# Nanobody design against a Comamonas tail assembly chaperone

The target is a tail assembly chaperone from unclassified Comamonas.

Target sequence: MAIKLGNRPETFAQRTVTFPMPDGTTGKIKYKGVYRTRTDFGEMLDQMNADKEDGPAVDEKTRWEQLFSQGSESNGRFLVAAIKTWDAEIELDVESLTQFSDELPGGAAALLEDYRQICLNGRLGN

Starting nanobody, numbered sequentially along the chain: QVQLVESGGGLVQVGGSLRLSCVVSGSSFIFSEVGWYRQAPGKRREMVADIKPNGNTEYAGSVKGRFTISRDNAKKTSYLQMNNVKPEDTGVYYCRLEGRGDYWGQGTQVTVSS

Folding the sequences together gives this model.
Amino acid sequence: MAIKLGNRPETFAQRTVTFPMPDGTTGKIKYKGVYRTRTDFGEMLDQMNADKEDGPAVDEKTRWEQLFSQGSESNGRFLVAAIKTWDAEIELDVESLTQFSDELPGGAAALLEDYRQICLNGRLGN
Amino acid sequence: QVQLVESGGGLVQVGGSLRLSCVVSGSSFIFSEVGWYRQAPGKRREMVADIKPNGNTEYAGSVKGRFTISRDNAKKTSYLQMNNVKPEDTGVYYCRLEGRGDYWGQGTQVTVSS
């Protein structure tokens, strides 16, 4: 098929991420990310930054528990917007992905970075 | 401050089509779930359709196959395409934004004439 502009698929092609599990085994997730152009991804990052400005202020009295809870929710919100489908037996909603990000931060980090690379560079490992 | 403005309501004949819009400002639209709800005279407000940040949708059984919810993140807008409308679809349609907060629009009237 000839290369054409203006066609926006619903998703990127399926990707696989791997990450260490707490028991020492390797976790593996297959997912399809929501298609975003580079500028669409930039807008997504801009809106994530705006959310952080509206969140609770971090000061000397902020507990470590609260700091990490806010971070896990931010990652969860991002992943819910980034992942169209996946093979994990976890519902794609903010509560579940916040829990995923909190319990398996390596998995969340792997997905976040993989999705960023696809949106910005079109692939991993070139 | 978050604002939701519905538009596109009006009079439509049975079997006809209508497209509602909900434009959102003052919040992170991309990370929010958008819902469409309706309230008929003498009834409680009910969910019609919902669209998640990733584009996944859910529908009430009474509208499945006839209505389509969509979102345009660049325009911070959700659409509800209403096809093959029935008299029971008459009511005030509200959009709802769920995320860091829970916000509602003012509503737009849809009236299905026989």

Every structure and binding outcome here is a computed prediction, not a measurement.

## Asparagine in place of Ser28

Ser28, in the binder's CDR1 loop, hydrogen-bonds to target Asp51. The edit is to asparagine, and the predicted hold on the target is neither tighter nor looser than the starting design's.

Asn28 rests on Asp51 and bonds to its backbone and to target Asp54, while binder Arg100 gains a salt bridge to Asp51. These polar contacts may only repay the cost of displacing water. The starting design remains the current lead.

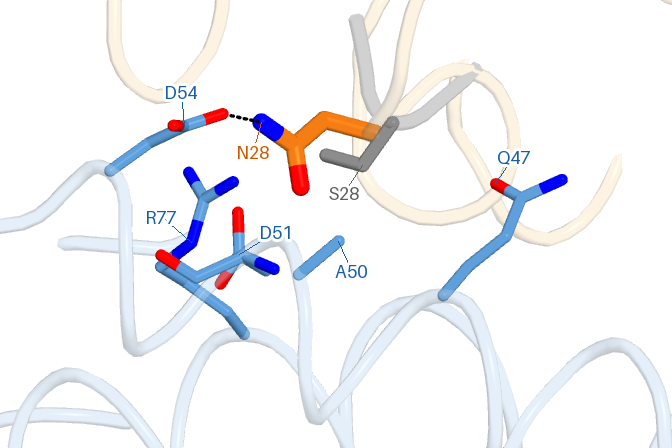
Asparagine (orange) in place of Ser28 (gray), with target residues in blue, including Gln47, Asp51 and Asp54. Each close-up shows one of several predicted models, with close polar atoms joined by dashes; some don't hold up in repeat predictions, and the text doesn't count them.

## Aspartate in place of Ser28, threonine in place of Gly99

Binder Ser28 bonds to target Asp51, and Gly99 in CDR3 grazes target Arg77. The form with aspartate and threonine is predicted to grip less tightly than the current lead.

Both new residues engage Arg77, Asp28 by a salt bridge and Thr99 by a hydrogen bond. Asp28 also brings negative charge close to Asp51, and that repulsion may outweigh the gains, though neither edit is tested alone.

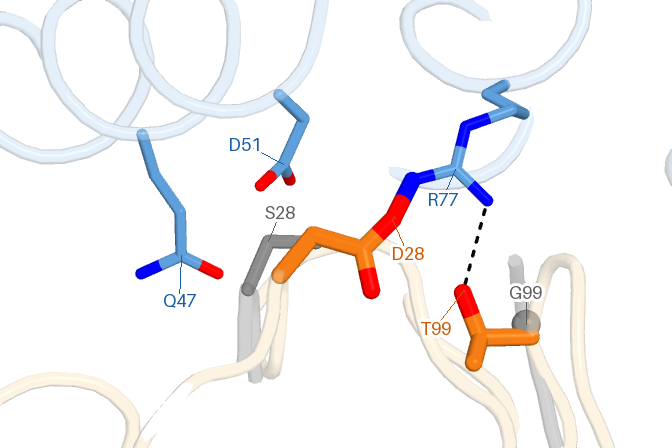
Aspartate in place of Ser28 and threonine in place of Gly99, with target Gln47, Asp51 and Arg77.

## Alanine in place of Glu98

Glu98 in CDR3 has no lasting contact with the target. When you put alanine there, predicted affinity holds.

Ala98 makes no lasting contact either, so this side chain seems to matter little in this setting. The edit is not kept.

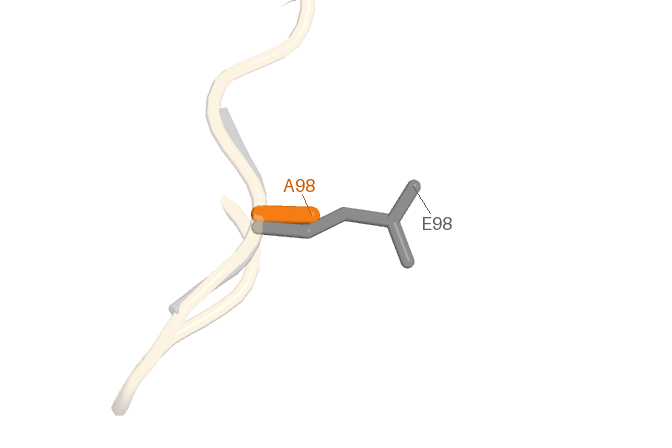
Alanine in place of Glu98, with no target residue near enough to draw.

## Tyrosine in place of Pro53, lysine in place of Arg100

Pro53 in CDR2 sits against target Val80 and Ala81. Arg100 in CDR3 bonds to the backbone of target Asp51, near the like charge of target Arg77. With tyrosine and lysine, the predicted hold is far looser.

No reliable pose emerges to show new contacts. Tyrosine may be too bulky for the site, or the loop may need proline's rigidity, but the lysine could also contribute.

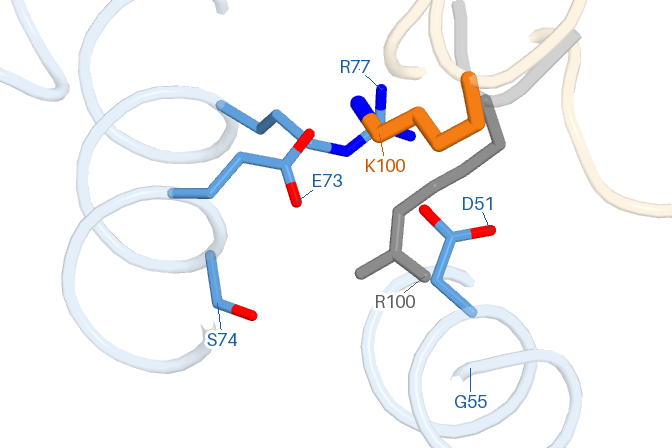
Lysine in place of Arg100, overlaid on the earlier pose, with target Asp51, Glu73 and Arg77.

## Methionine in place of Phe31, serine in place of Gly55

Phe31 in CDR1 nestles among target Met44, Gln47, Met48, Arg77, Phe78 and Ala81. The backbone of Gly55 in CDR2 bonds to target Lys84. The methionine and serine form is predicted to grip less tightly.

Its placement is uncertain. Flexible methionine plausibly fills this largely hydrophobic pocket less well than a rigid ring, although the serine's share is unknown.

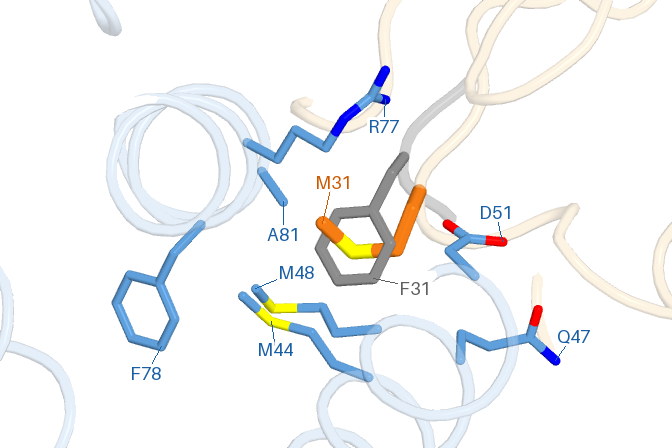
Methionine in place of Phe31, with target Met44, Met48, Arg77 and Phe78.

## Glutamate in place of Pro53, phenylalanine in place of Asn54

Binder Pro53 touches target Val80 and Ala81, while its neighbor Asn54 hydrogen-bonds to target Lys84 and the backbone of Ile83. When you put in glutamate and phenylalanine, predicted affinity falls sharply.

The variant has no dependable pose. Possible costs are a charge against a nonpolar patch and a ring that cannot replace asparagine's bond to the target backbone.

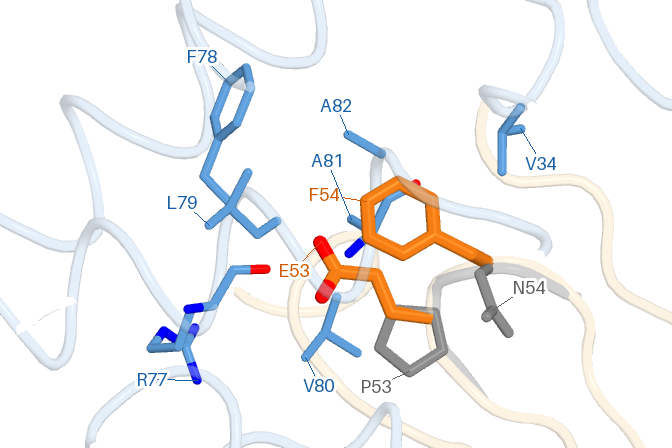
Glutamate in place of Pro53 and phenylalanine in place of Asn54, overlaid on the earlier pose, with target Val34, Val80 and Ala81.

## Tyrosine in place of Phe31, lysine in place of Pro53

Binder Phe31 fills the pocket between the target's helices, and Pro53 covers target Val80 and Ala81. With tyrosine and lysine, the predicted hold is much looser.

The binding geometry is unresolved. Burying either a hydroxyl or a charge on these nonpolar surfaces could be costly.

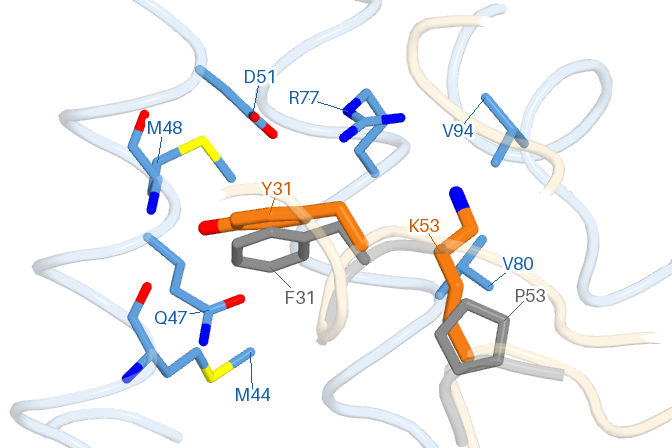
Tyrosine in place of Phe31 and lysine in place of Pro53, overlaid on the earlier pose, with target Met44, Met48 and Val80.

## Threonine in place of Ile30, phenylalanine in place of Gly55

Ile30 in CDR1 lies against target Glu43, Met44 and Gln47, and binder Gly55 offers only its backbone bond to target Lys84. The threonine and phenylalanine form is predicted to grip more tightly.

Thr30 hydrogen-bonds to Glu43, while Phe55 keeps the backbone bond and reaches Val34 on a target strand. The new hydrophobic contact, the polar partner for Glu43, or both may explain the gain. This variant becomes the current lead.

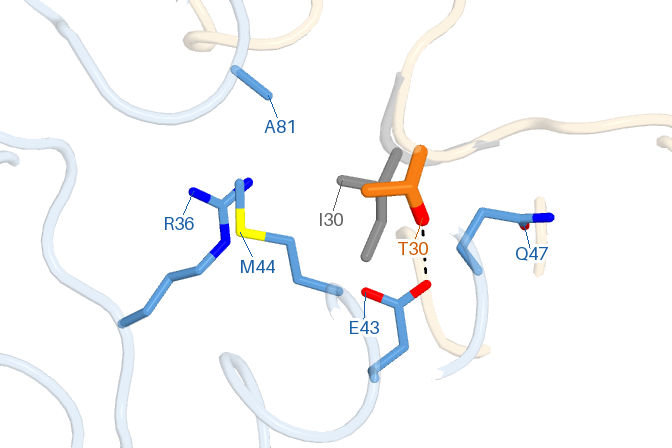
Threonine in place of Ile30, with target Glu43, Met44 and Gln47.

## Asparagine in place of Phe31

Binder Phe31 still occupies the pocket lined by target Met44, Met48 and Phe78. When you put asparagine there, predicted affinity falls steeply.

No trustworthy pose results, but this single edit isolates the position. A small polar amide is probably a poor substitute for a buried ring.

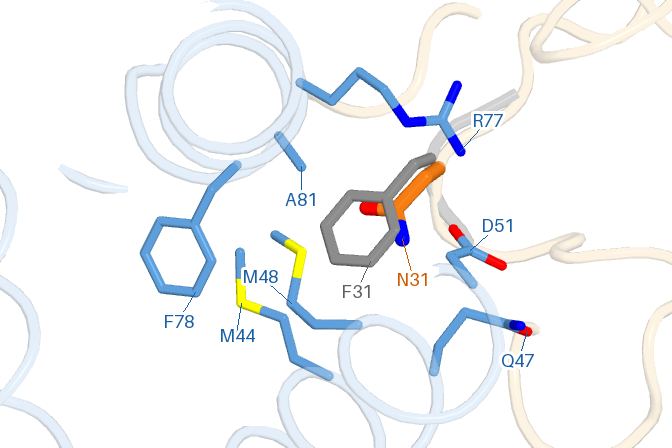
Asparagine in place of Phe31, overlaid on the earlier pose, with target Met44, Met48 and Phe78.

## Leucine in place of Phe31

The binder's Phe31 ring spans from target Met44 and Met48 to Phe78 and Ala81. The edit is to leucine, and the predicted hold is looser.

Leu31 retains target Met44, Gln47, Met48 and Arg77 but misses Phe78 and Ala81. The loss is smaller than with asparagine, suggesting that hydrophobicity helps but the ring's size and shape matter too.

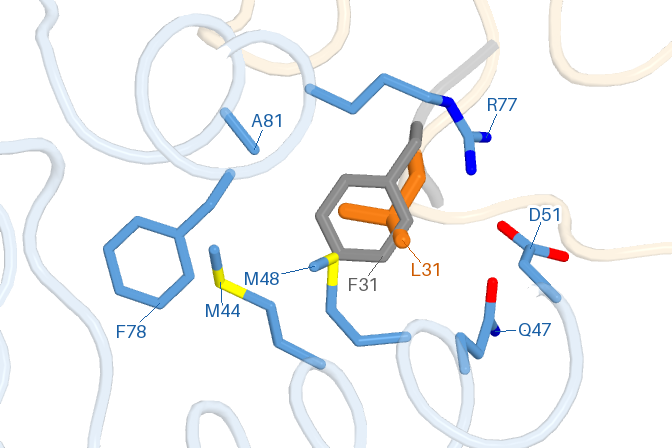
Leucine in place of Phe31, with target Met44, Met48, Phe78 and Ala81.

## Tyrosine in place of Gly99

Binder Gly99 only brushes target Arg77. The tyrosine form is predicted to grip more tightly.

Tyr99 lies against Arg77 and hydrogen-bonds to target Asp51. Aromatic rings pair well with arginine's flat, charged end, which likely helps outweigh the hydrogen bonds lost from binder Ser28 to Arg77 and from binder Arg100 to Asp51. Tyr99 joins Thr30 and Phe55 in the current lead.

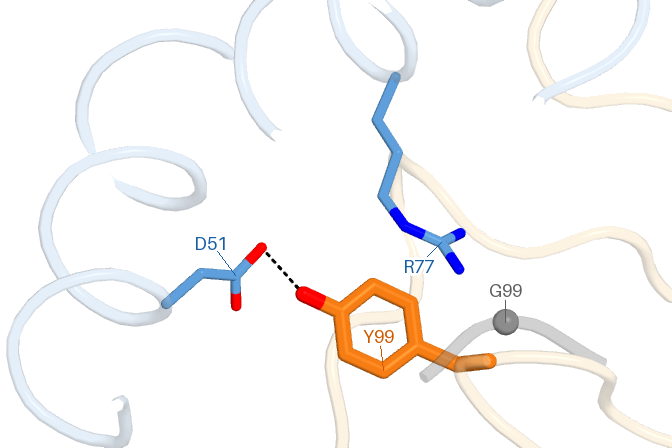
Tyrosine in place of Gly99, with target Asp51 and Arg77.

## Glycine in place of Phe31, arginine in place of Asn54

Binder Phe31 fills the helical pocket, and Asn54 touches target Ala81 while bonding to Ile83 and Lys84. When you put in glycine and arginine, predicted affinity falls a long way.

The pose is too uncertain to read. Glycine presumably leaves the pocket empty, and arginine may be too long to reproduce asparagine's bonding.

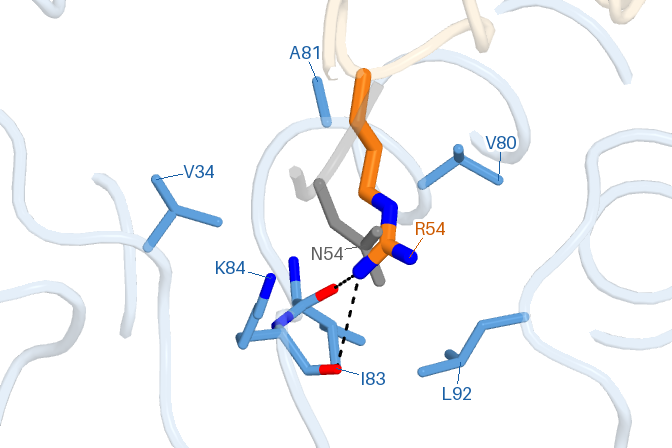
Arginine in place of Asn54, with target Ala81, Ile83 and Lys84.

## Tyrosine in place of Phe29, glycine in place of Arg100

Phe29 in CDR1 hardly meets target Gln47. Binder Arg100, still near target Arg77, now forms a salt bridge with target Glu73. With tyrosine and glycine, the predicted hold is far looser.

Tyr29 stays marginal, Gly100 loses the salt bridge, and binder Thr30 loses target Glu43 and Met44. The missing charge pair is a plausible cause, but the shift in CDR1 may also count.

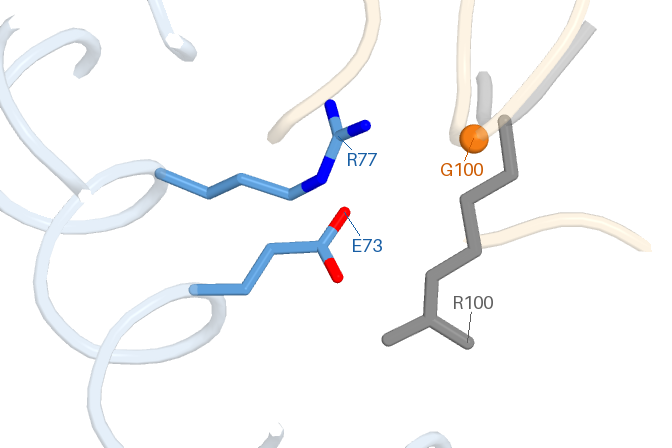
Glycine in place of Arg100, with target Glu73 and Arg77.

## Isoleucine in place of Thr30, leucine in place of Phe31

Binder Thr30 bonds to target Glu43 and touches Met44 and Gln47, beside the pocket that holds binder Phe31. The isoleucine and leucine form is predicted to grip less tightly.

Ile30 gives up Glu43, and Leu31 lacks the ring's contacts with target Gln47, Phe78 and Ala81. New backbone bonds to target Gln47 and Arg36 apparently do not compensate. Given its earlier result alone, leucine may account for the loss.

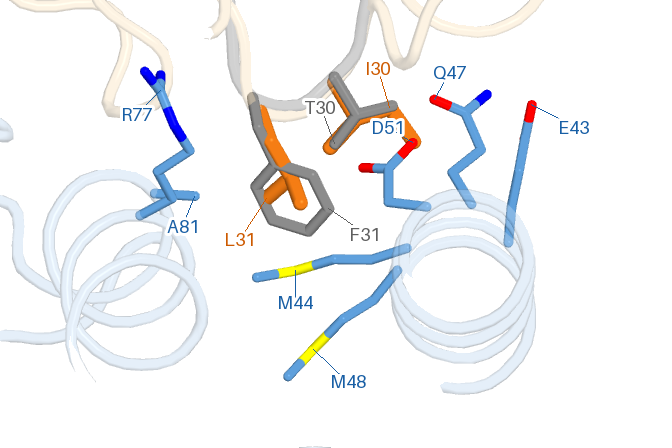
Isoleucine in place of Thr30 and leucine in place of Phe31, with target Glu43, Met44, Gln47 and Met48.

## Glycine in place of Ser28, tryptophan in place of Tyr99

Binder Ser28 and Tyr99 both bond to target Asp51, and they rest on target Gln47 and Arg77 respectively. When you put in glycine and tryptophan, predicted affinity rises.

Gly28 bonds to Asp51 through its backbone, Trp99 covers both Asp51 and Arg77, and binder Glu98 gains a backbone bond to Arg77. Binder Thr30 loses target Glu43 and Met44. The broader ring may fit better, perhaps with glycine making room, but the edits cannot be separated. Both enter the current lead.

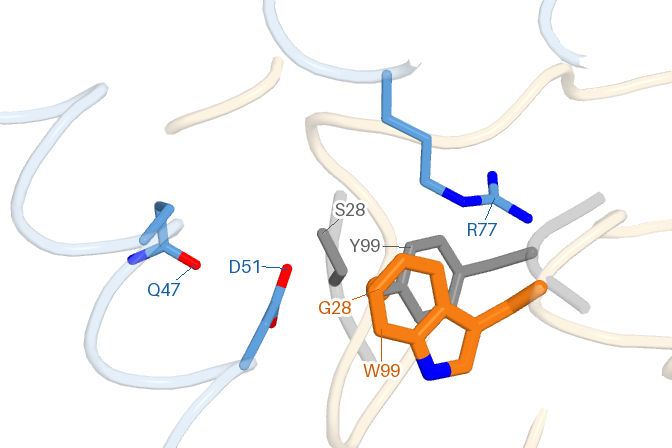
Glycine in place of Ser28 and tryptophan in place of Tyr99, with target Gln47, Asp51 and Arg77.

## Leucine in place of Thr30, glutamine in place of Asn56

Binder Thr30 now touches only target Gln47, while Asn56 in CDR2 bonds to the backbone and side chain of target Lys84. With leucine and glutamine, the predicted hold is looser.

Leu30 adds target Met44, but Gln56 scarcely meets Lys84, and binder Asn54 slips off target Ala81. The longer amide probably misaligns the hydrogen bonds, though leucine may share the cost.

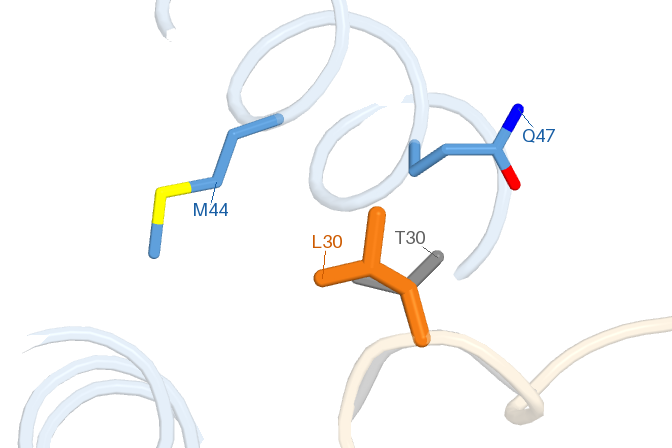
Leucine in place of Thr30, with target Met44 and Gln47.

## Lysine in place of Glu98, glycine in place of Trp99

Binder Glu98 now holds target Arg77 by a salt bridge and a backbone bond, and Trp99 lies over target Asp51 and Arg77. The lysine and glycine form is predicted to grip less tightly.

Neither new residue keeps a stable contact, and binder Phe31 loses target Phe78 and a backbone bond to Arg77. Removing both the acid and the ring likely leaves that arginine poorly partnered. Neither edit is kept.

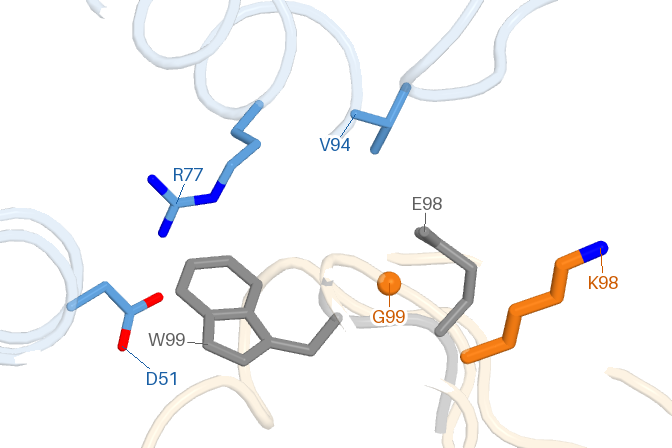
Lysine in place of Glu98 and glycine in place of Trp99, with target Asp51, Arg77 and Val94.

## The edits carried forward

The best design has glycine in place of Ser28, threonine in place of Ile30, phenylalanine in place of Gly55 and tryptophan in place of Gly99. It is predicted to bind far more tightly than the start, with moderate confidence in the modeled interface.

Final sequence: QVQLVESGGGLVQVGGSLRLSCVVSGSGFTFSEVGWYRQAPGKRREMVADIKPNFNTEYAGSVKGRFTISRDNAKKTSYLQMNNVKPEDTGVYYCRLEWRGDYWGQGTQVTVSS

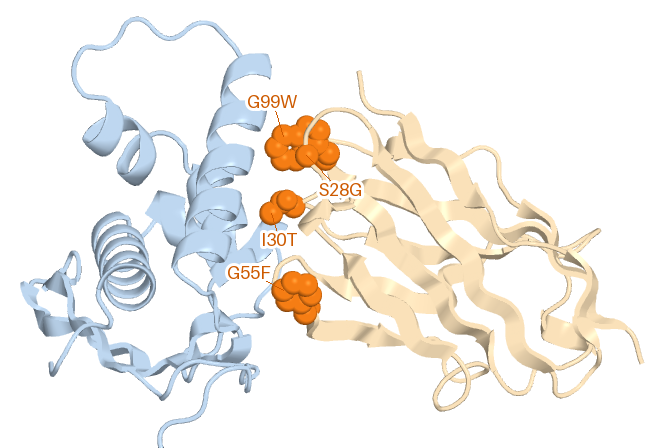
The final complex, with the target pale blue, the binder pale orange and side chains that differ from the start as orange spheres.

## What this target wants from a binder

The predictions favor phenylalanine at binder position 31, in the pocket around target Met44, Met48, Phe78 and Ala81. They also favor a large aromatic at binder position 99, against target Asp51 and Arg77. Single edits support both choices. On either side of position 99, Glu98 and Arg100 pair with target Arg77 and Glu73, though Glu98 appears dispensable in the starting design.

In CDR2, the evidence comes only from paired edits. It favors compact Pro53 against target Val80 and Ala81, the short amides of Asn54 and Asn56 along target Ile83 and Lys84, and hydrophobic Phe55 on target Val34. In CDR1, small uncharged Gly28 and Thr30 accompany predicted gains, but neither has a demonstrated benefit of its own.

The predictions argue against shrinking binder Phe31 or making it polar. More tentatively, they disfavor an acid at binder position 28, bulk or charge at 53, larger side chains at 54 and 56, and glycine at 100.